User: The target is small ribosomal subunit protein uS8, from bacteria.

Target sequence: MVMTDPIADFLTRVRNANTVYHDKVEAPASNVKKAIAEILKQEGYIKDYESVEDGKQGIIRLYLKYGANKQRVITGLKRISKPGLRVYAKKDQIPRVLGGLGIAIVSTSKGIMTDKQARQSGLGGEVICYVW

Starting minibinder sequence: DLIEELEEAAEYLDSYYAFQIAIAVAVYESVRENKVSEKFLRRFYKAVKDFRDFTERKAKEEKDEEYAKNLRRLVRLLDRMLEKVEELIKEAQ

Co-folded model of the target and the binder:
Amino acid sequence: MVMTDPIADFLTRVRNANTVYHDKVEAPASNVKKAIAEILKQEGYIKDYESVEDGKQGIIRLYLKYGANKQRVITGLKRISKPGLRVYAKKDQIPRVLGGLGIAIVSTSKGIMTDKQARQSGLGGEVICYVW
Amino acid sequence: DLIEELEEAAEYLDSYYAFQIAIAVAVYESVRENKVSEKFLRRFYKAVKDFRDFTERKAKEEKDEEYAKNLRRLVRLLDRMLEKVEELIKEAQ
């Protein structure tokens, strides 16, 4: 059910907007969505993001990034796990199958971070999504 | 069908492998359906090869013989994917 997984809803909105080359995409704000957007910005997948006040929970707006000749910077995004499904992000247990091609966003006891950051910190956690 | 076999193999492996297989299949389907650069295909090939080699090492370390067999099946399926990606690379040249 889409309404019971707000992260899946967020990622679907981003994927749909990216597929049709929209300049921006909006979703209801949350701390997890902001953390994901920050990682996407830091890793170069989006231009920027901002919080927009609407008198309620707020809106998060992402500014999508495209290369020359309408090449998509985000090739794809996939919702990986739901709360309670854990994947250890220990340094030597994460294969680089798509790690060198993309990034995994992991929820750890020390916050939401990339698979590389989790590996460097020796942390395990839940794999939220994969972006490539 | 390679994709069906990979999805079946994922059912017998832990969630970590299921995740990696799901991503590999998704990217593979994308590059089969859309023209992508030779550079992207070679990066994808490298990523799948690294996963294949990691899986092979884990299969050799695995003490549970049944799980080791499941890992070795995955290795064979990934080798087949690498062959298909190599064909796509040749077509992109």
């Amino acid at each position: 059910m889409v309404m019971t997984d707000p992260i899946a809803d967020f990622l679907t909105r981003v994927r749909n907007a990216n597929t049709v080359y929209h300049d921006k995409v909006e979703a209801p704000a949350s701390n997890v969505k902001k953390a994901i957007a920050e990682i996407l910005k830091q890793e170069g997948y989006i231009k920027d993001y901002e919080s927009v006040e609407d008198g309620k929970q707020g809106i998060i707006r992402l500014y999508l990034k495209y290369g020359a000749n309408k090449q998509r910077v985000i090739t794809g995004l996939k919702r990986i796990s739901k709360p309670g499904l854990r994947v250890y992000a220990k340094k030597d247990q994460i294969p680089r199958v798509l790690g060198g091609l993309g990034i995994a966003i992991v929820s750890t006891s020390k916050g939401i971070m990339t698979d590389k950051q989790a590996r460097q910190s020796g942390l395990g956690g839940e794999v939220i999504c994969y972006v490539w | 069908d390679l994709i069906e076999e990979l999805e079946e193999a994922a059912e017998y492996l832990d969630s970590y492998y299921a995740f990696q297989i799901a991503i590999a299949v998704a990217v593979y389907e994308s590059v089969r359906e859309n023209k992508v650069s030779e550079k992207f295909l070679r990066r994808f090939y490298k990523a799948v090869k690294d996963f294949r080699d990691f899986t092979e090492r884990k299969a050799k370390e695995e003490k549970d013989e049944e799980y080791a067999k499941n890992l070795r099946r995955l290795v064979r399926l990934l080798d087949r994917m690498l062959e298909k990606v190599e064909e796509l690379i040749k077509e992109a040249q």

Expert: Every structure and binding outcome here is a computer prediction, not a measurement.

User: Do the binder substitutions Y16V, V27W and F54M together tend to improve or spoil binding?

Expert: They tend to spoil predicted binding, so the starting design remains the incumbent. On binder helix 2, Y16 rests against target Q93 and P95, and V27 against target L101 and W132; F54, on helix 3, has no lasting contact. The variant cannot be placed reliably on the target. Tryptophan may be too bulky for the valine's space, but no single substitution can be blamed.

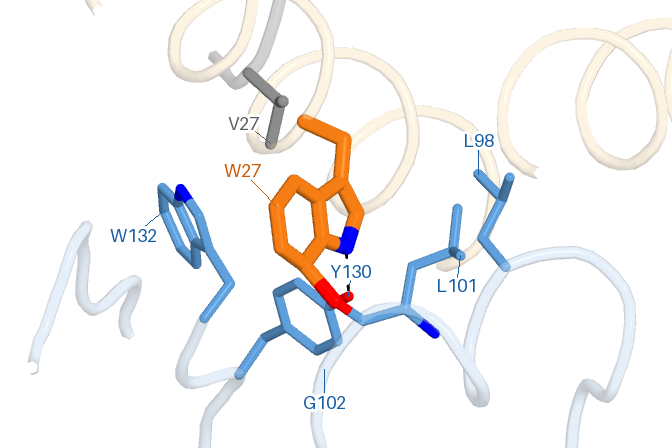
V27W near target L98, L101 and W132, with the old side chain gray, the new one orange and target residues blue. These views use one predicted model apiece and draw its polar contacts as dashes; the text goes by what most predictions agree on, which may be fewer bonds.

User: Should A47M be avoided?

Expert: Not necessarily; it is predicted to be neutral. A47, on binder helix 3, touches target L98. The longer methionine also reaches target L101, while binder F19 picks up target P95. The extra nonpolar contact brings no clear benefit, so alanine stays.

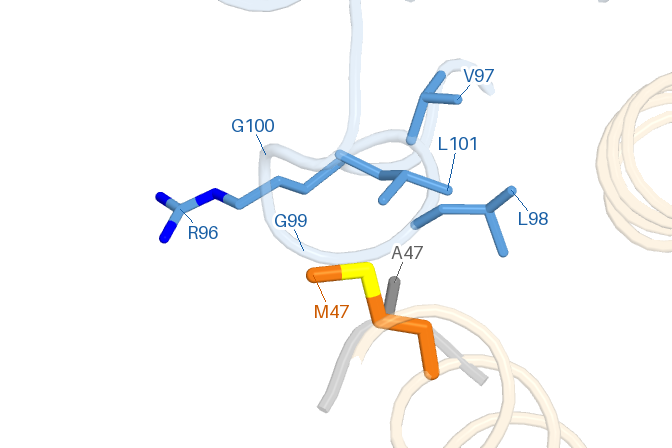
A47M beside target V97, L98 and L101.

User: Would F51W leave the binder binding any differently from the incumbent?

Expert: No, essentially no differently in the prediction. Neither aromatic side chain makes a persistent target contact from this spot on binder helix 3, which probably explains why the larger ring matters little. F51 is retained.

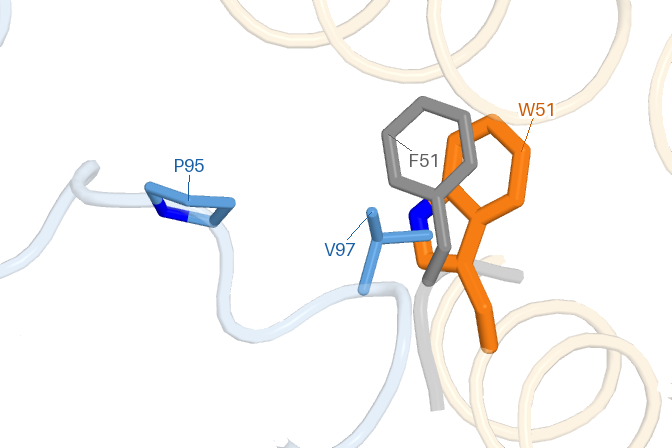
F51W with target P95 and V97.

User: How would you classify the effect of S15V, A26L and F40V on affinity: enhancing, neutral or detrimental?

Expert: Detrimental, as modelled, and the set is dropped. In the incumbent, S15 on helix 2 has no regular partner, A26 on that helix meets target W132, and F40 on helix 3 lies against target L101 and W132. No dependable bound arrangement emerges for the variant. Adding bulk at one point around target W132 while removing it at another may disturb the fit, though the effects cannot be separated.

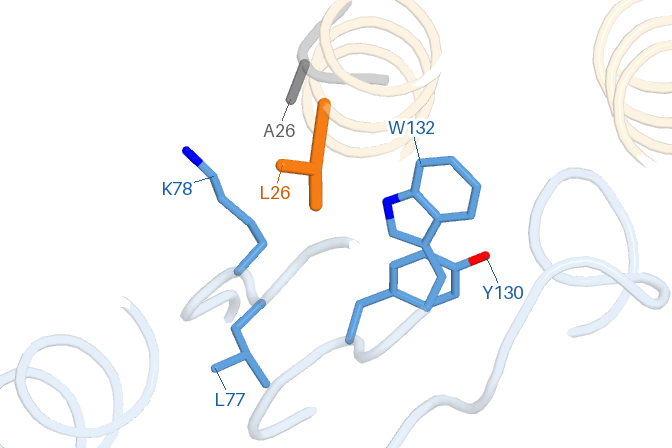
A26L near target K78, Y130 and W132.

User: Following Y16K, F19L and V27I, how does the binder compare with the incumbent?

Expert: It is expected to bind comparably, and the incumbent stands. All three lie on binder helix 2. K16 keeps target Q93 but loses P95, L19 keeps target V127 but loses I80, and I27 keeps target W132 but loses L101. Leucine and isoleucine preserve nonpolar character, although the contacts do not explain why these losses cost so little.

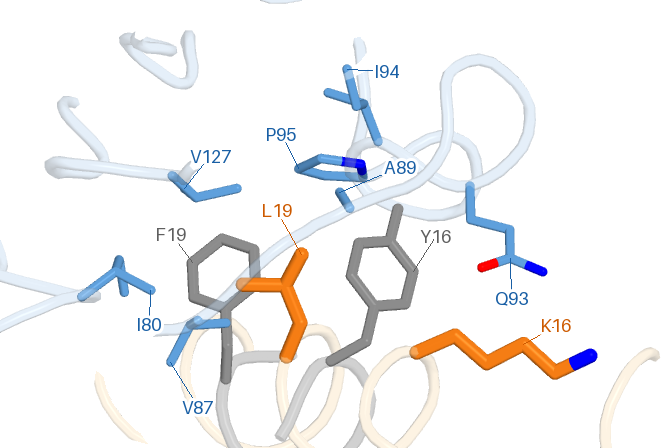
F19L and Y16K with target I80, Q93, P95 and V127.

User: Does R43T tend to improve or spoil binding?

Expert: It seems to do neither in the prediction, and is not adopted. R43, on binder helix 3, hydrogen-bonds to the backbone of target G100 and leans on target L101. The shorter threonine keeps only the leucine contact, suggesting that the hydrogen bond contributes little.

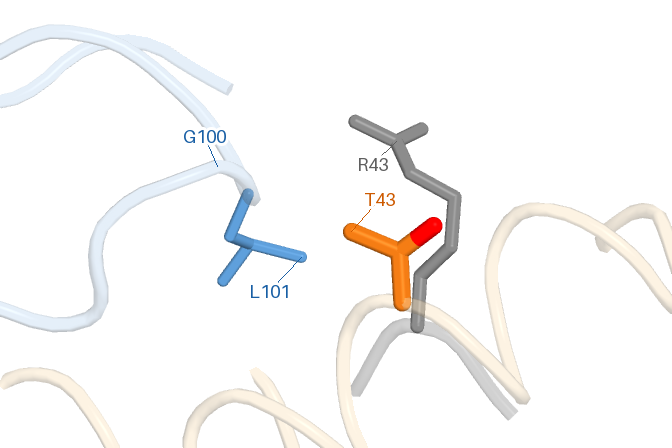
R43T beside target G100 and L101.

User: Is F51M a substitution to avoid?

Expert: Not necessarily; its computed effect is neutral. Flexible methionine reaches from binder helix 3 to target V97, where phenylalanine has no stable contact. Taken with F51W, this suggests a position that accepts various large hydrophobic residues. The incumbent is unchanged.

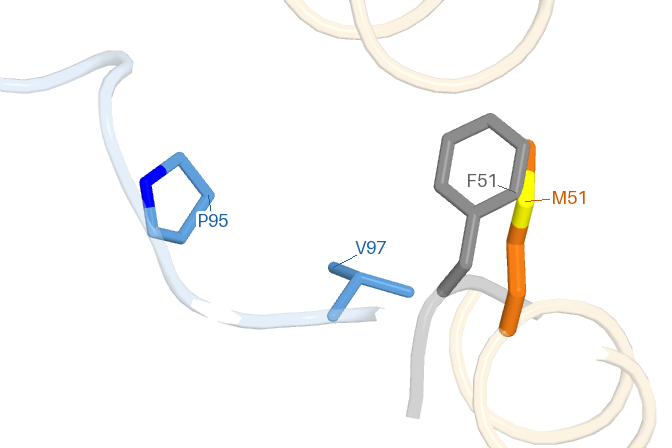
F51M with target P95 and V97.

User: Would V27R with R43K bind any differently from the incumbent?

Expert: Yes, far more weakly by prediction, so neither is kept. Binder V27 normally sits against target L101 and W132, and binder R43 engages target G100 and L101. The variant has no trustworthy docked structure. Lysine preserves the charge at position 43, whereas arginine at 27 brings charge to a hydrophobic patch, making it the likelier cause, though this pair cannot establish that.

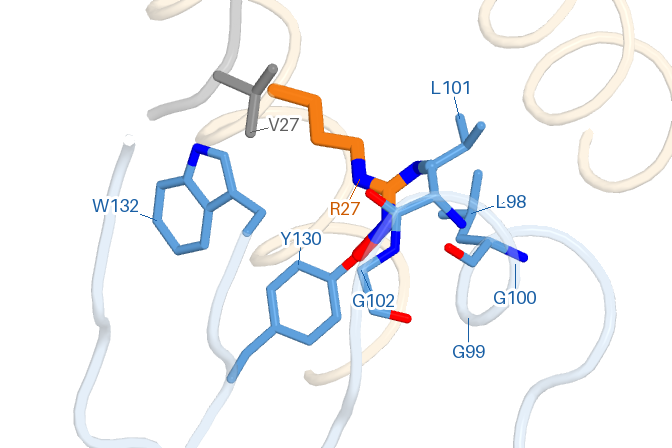
V27R near target L98, L101, Y130 and W132.

User: Is V27R alone enhancing, neutral or detrimental?

Expert: Strongly detrimental to predicted affinity, and it is rejected. This substitution suffices for a large loss without R43K. The binder's placement is again uncertain, but a long, charged side chain plausibly cannot replace valine against target L101 and W132, since burying a charge means stripping away its water.

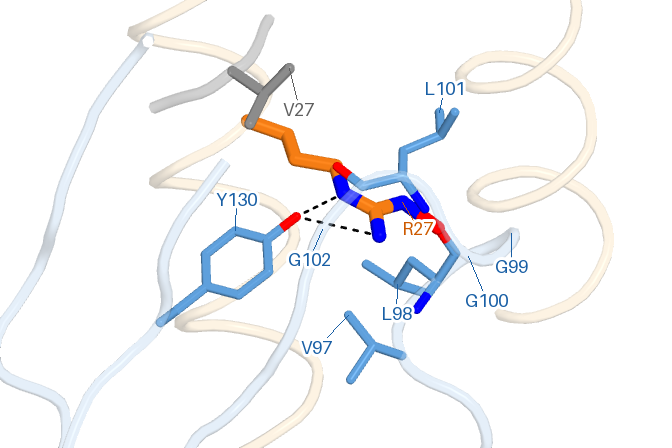
V27R with target L98, L101 and Y130.

User: After I23R, how does binding compare with the incumbent's?

Expert: It is predicted to be worse, so the incumbent holds. I23, on binder helix 2, nestles among target I80, L98 and Y130. With arginine, the complex is too uncertain to read contacts from. These hydrophobic and aromatic neighbours probably accommodate its length and charge poorly.

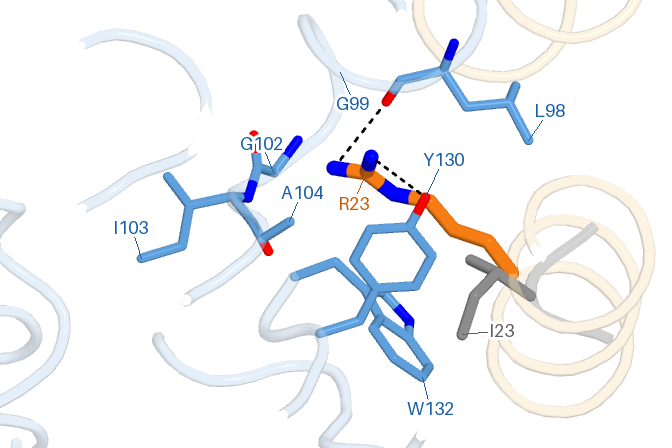
I23R near target L98, A104 and Y130.

User: Do Y16E and Q20N together tend to help or harm binding?

Expert: They tend to help predicted binding, and this variant becomes the incumbent. On binder helix 2, position 16 trades target Q93 and P95 for Y88 and I94. Binder Q20 only grazes target P95 and V97, whereas the shorter N20 lies against V97 and hydrogen-bonds to its backbone. Binder Y17 and F54 also gain contact with target I94. A better-placed amide may help seat the helix, but the credit belongs to the pair.

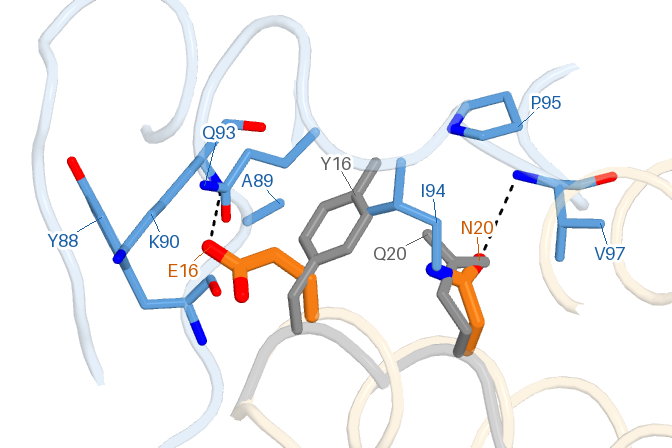
Y16E and Q20N near target Y88, I94 and V97, with the old binder laid onto the new pose.

User: Should the combination of F19V, S30D and V36Y be avoided?

Expert: No, it greatly boosts predicted binding, and all three join the incumbent. On binder helix 2, F19 contacts target V87, A104 and V127, while the smaller V19 contacts A89 and V127. Binder D30 touches target W132, as serine does. In the binder's loop, V36 merely brushes target T75, but Y36 rests against it and hydrogen-bonds to its backbone and to target W132.

The binder also shifts. Its S15 gains hydrogen bonds to target Q93 and the K90 backbone, and its A22 meets target V87. Binder E16 and Y17 leave target I94, and binder N20 loses its bond to target V97. Tyrosine's reach and hydroxyl, with less bulk at position 19, may permit better seating, but no substitution is isolated.

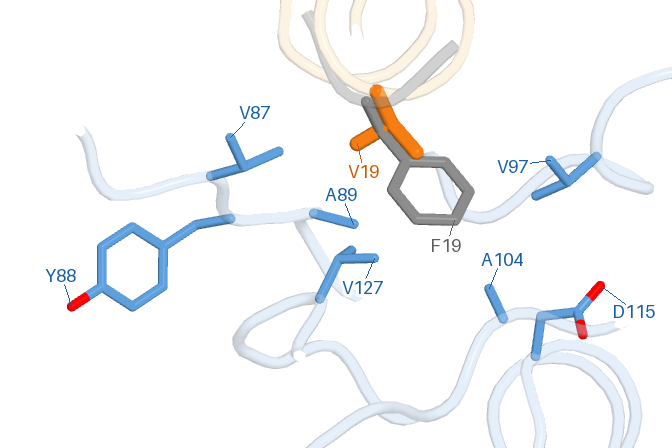
F19V among target V87, A89, A104 and V127.

User: Would A26L, Y36I and F40I make any difference to binding?

Expert: Yes, the variant is modelled to bind far more weakly and is discarded. Binder L26 touches target K78 just as alanine does. However, binder I36 lacks tyrosine's hydrogen bonds and hardly reaches target T75, and binder I40 only skims F40's target partners, L101 and W132. Binder S15 loses its bonds to target K90 and Q93, gaining one to the Y88 backbone. Losing the aromatic rings may matter, as may the added bulk at 26.

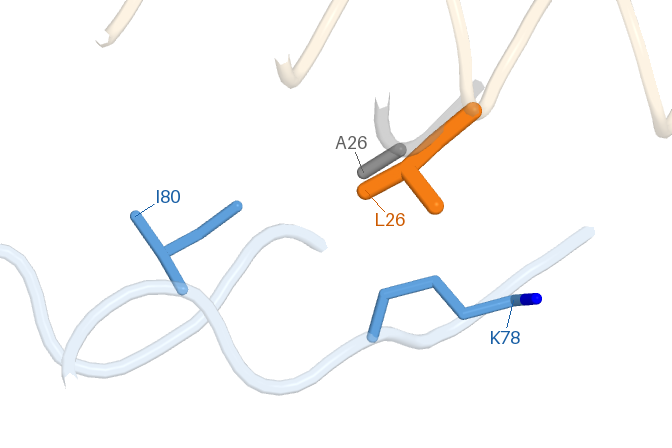
A26L beside target K78 and I80.

User: How would you classify A26S: enhancing, neutral or detrimental?

Expert: Strongly detrimental in the prediction, so A26 stays. Either residue touches target K78 from binder helix 2. Elsewhere, binder S15 loses its bond to target K90, and binder A22 and I23 lose target V87 and I80, respectively. Binder V19 gains target V87, and binder R43 bonds to the target G100 backbone. Serine's hydroxyl may be costly to bury, and serine favors helices less than alanine, but the contacts do not readily explain so large a drop.

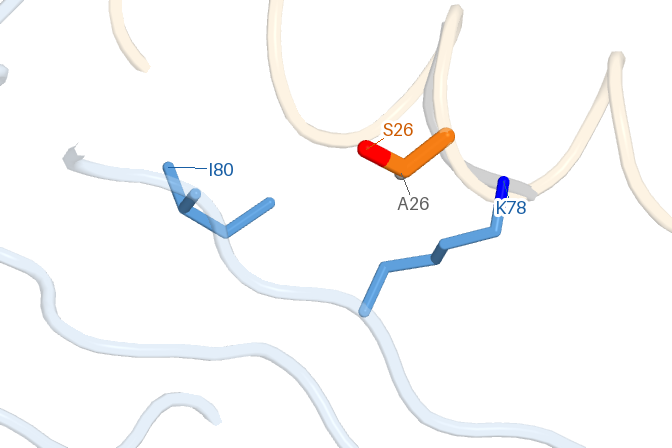
A26S beside target K78 and I80.

User: Following S15T, how does the binder compare with the incumbent?

Expert: It is expected to bind worse, and serine is kept. Binder S15 touches target A89 and hydrogen-bonds to target Q93 and the K90 backbone. Threonine retains only the Q93 bond, and binder Y36 also loses its bond to target T75. The added methyl group may obstruct the close approach of helix 2.

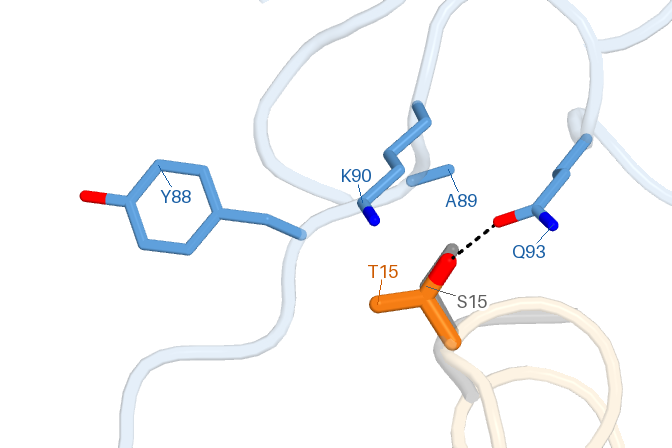
S15T with target A89, K90 and Q93.

User: Does I23A tend to improve or spoil binding?

Expert: It tends to improve computed binding and is carried into the incumbent. Binder I23 contacts target I80, V97, L98 and Y130; alanine keeps only L98 and Y130. Binder A24 loses target L98, but binder V19 gains target P95 and V97, and binder A22 gains target I80. A smaller side chain may let helix 2 settle closer, which also fits the poor result with arginine in the starting design.

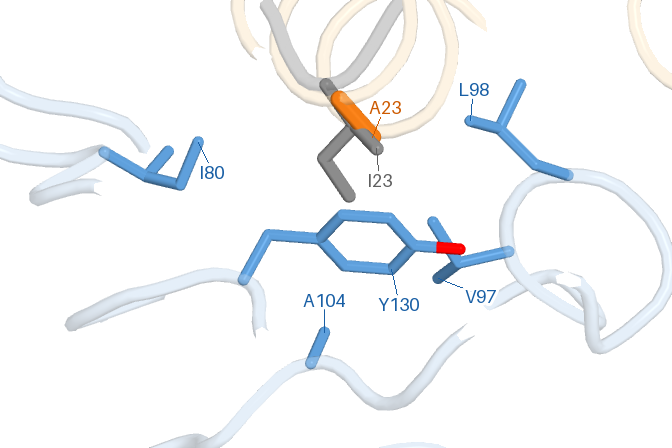
I23A among target I80, V97, L98 and Y130.

User: Should N20E be avoided?

Expert: Not necessarily; it is neutral as modelled, and N20 remains. Both side chains hydrogen-bond from binder helix 2 to the backbone of target L98. Glutamate adds contact with target P95 and V97, while binder E16 loses P95. Preserving the backbone bond may matter more here than length or charge.

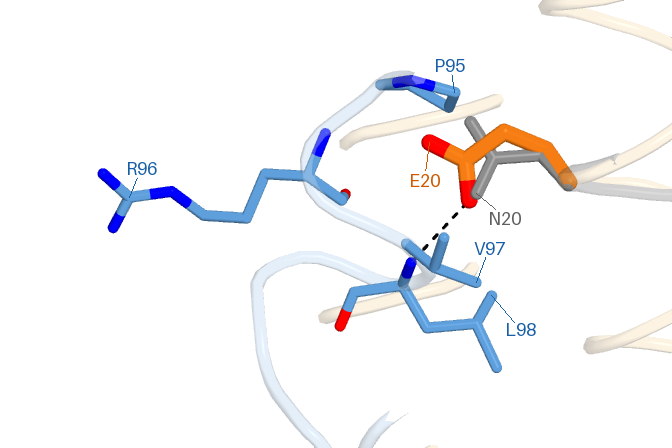
N20E near target P95, V97 and L98.

User: Would F40V alone bind any differently from the incumbent?

Expert: Yes, more weakly by prediction, so F40 stays. From binder helix 3, its ring spans target T75, L101 and W132, whereas valine misses L101. Binder V27 also loses target L101, and binder Y36 loses its bond to target W132. New contacts, including a hydrogen bond from binder N34 to target R15, apparently do not compensate. The large ring probably fills this patch and supports its neighbours.

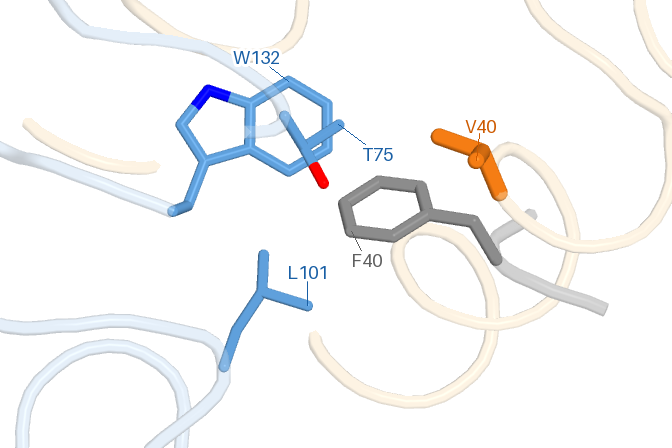
F40V with target T75, L101 and W132.

User: Are T55V, K69R and K84V together enhancing, neutral or detrimental?

Expert: Neutral for predicted affinity, and they are not retained. Binder position 55 is on helix 3, and 69 and 84 are on helix 4. None engages the target consistently before or after, which likely accounts for the result.

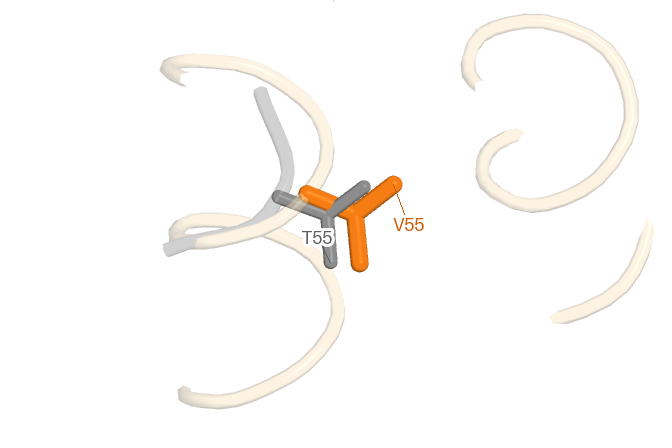
T55V, with no target residue close enough to be drawn.

User: Which design is best overall?

Expert: The incumbent carrying Y16E, F19V, Q20N, I23A, S30D and V36Y. It is predicted to bind far better than the starting design, with a confidently modelled interface.

Final sequence: DLIEELEEAAEYLDSEYAVNIAAAVAVYEDVRENKYSEKFLRRFYKAVKDFRDFTERKAKEEKDEEYAKNLRRLVRLLDRMLEKVEELIKEAQ

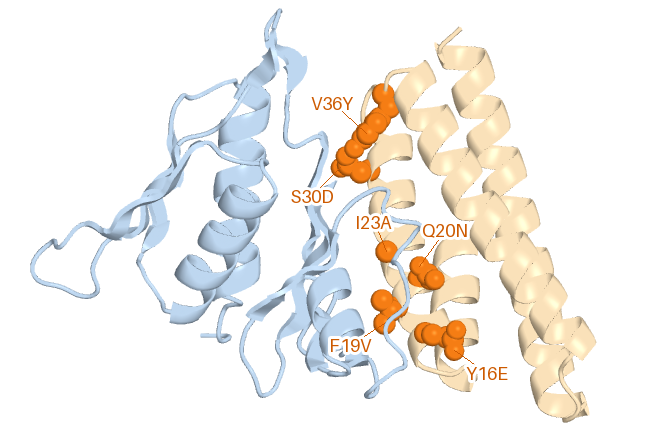
The whole final complex, with the target pale blue, the binder pale orange and side chains that differ from the start as orange spheres.

User: What does this target want from a binder?

Expert: The predictions favor small, mostly nonpolar side chains along binder helix 2: V19 against target A89, P95, V97 and V127; A23 against target L98 and Y130; A26 against target K78 and W132; and V27 against target L101, Y130 and W132. They favor aromatic residues nearby, with binder F40 covering target T75, L101 and W132, and binder Y36 hydrogen-bonding to that tryptophan.

Polar groups complete the modelled interface. Binder S15 bonds to target K90 and Q93, asparagine or glutamate at binder position 20 bonds to the target L98 backbone, and binder E29 forms a salt bridge with target K78. Support for binder E16, V19, N20, D30 and Y36 comes from combined substitutions, so their individual benefits are uncertain.

In the binder, the predictions argue against arginine at 23 or 27, serine at 26, threonine at 15, and shrinking F40 to valine.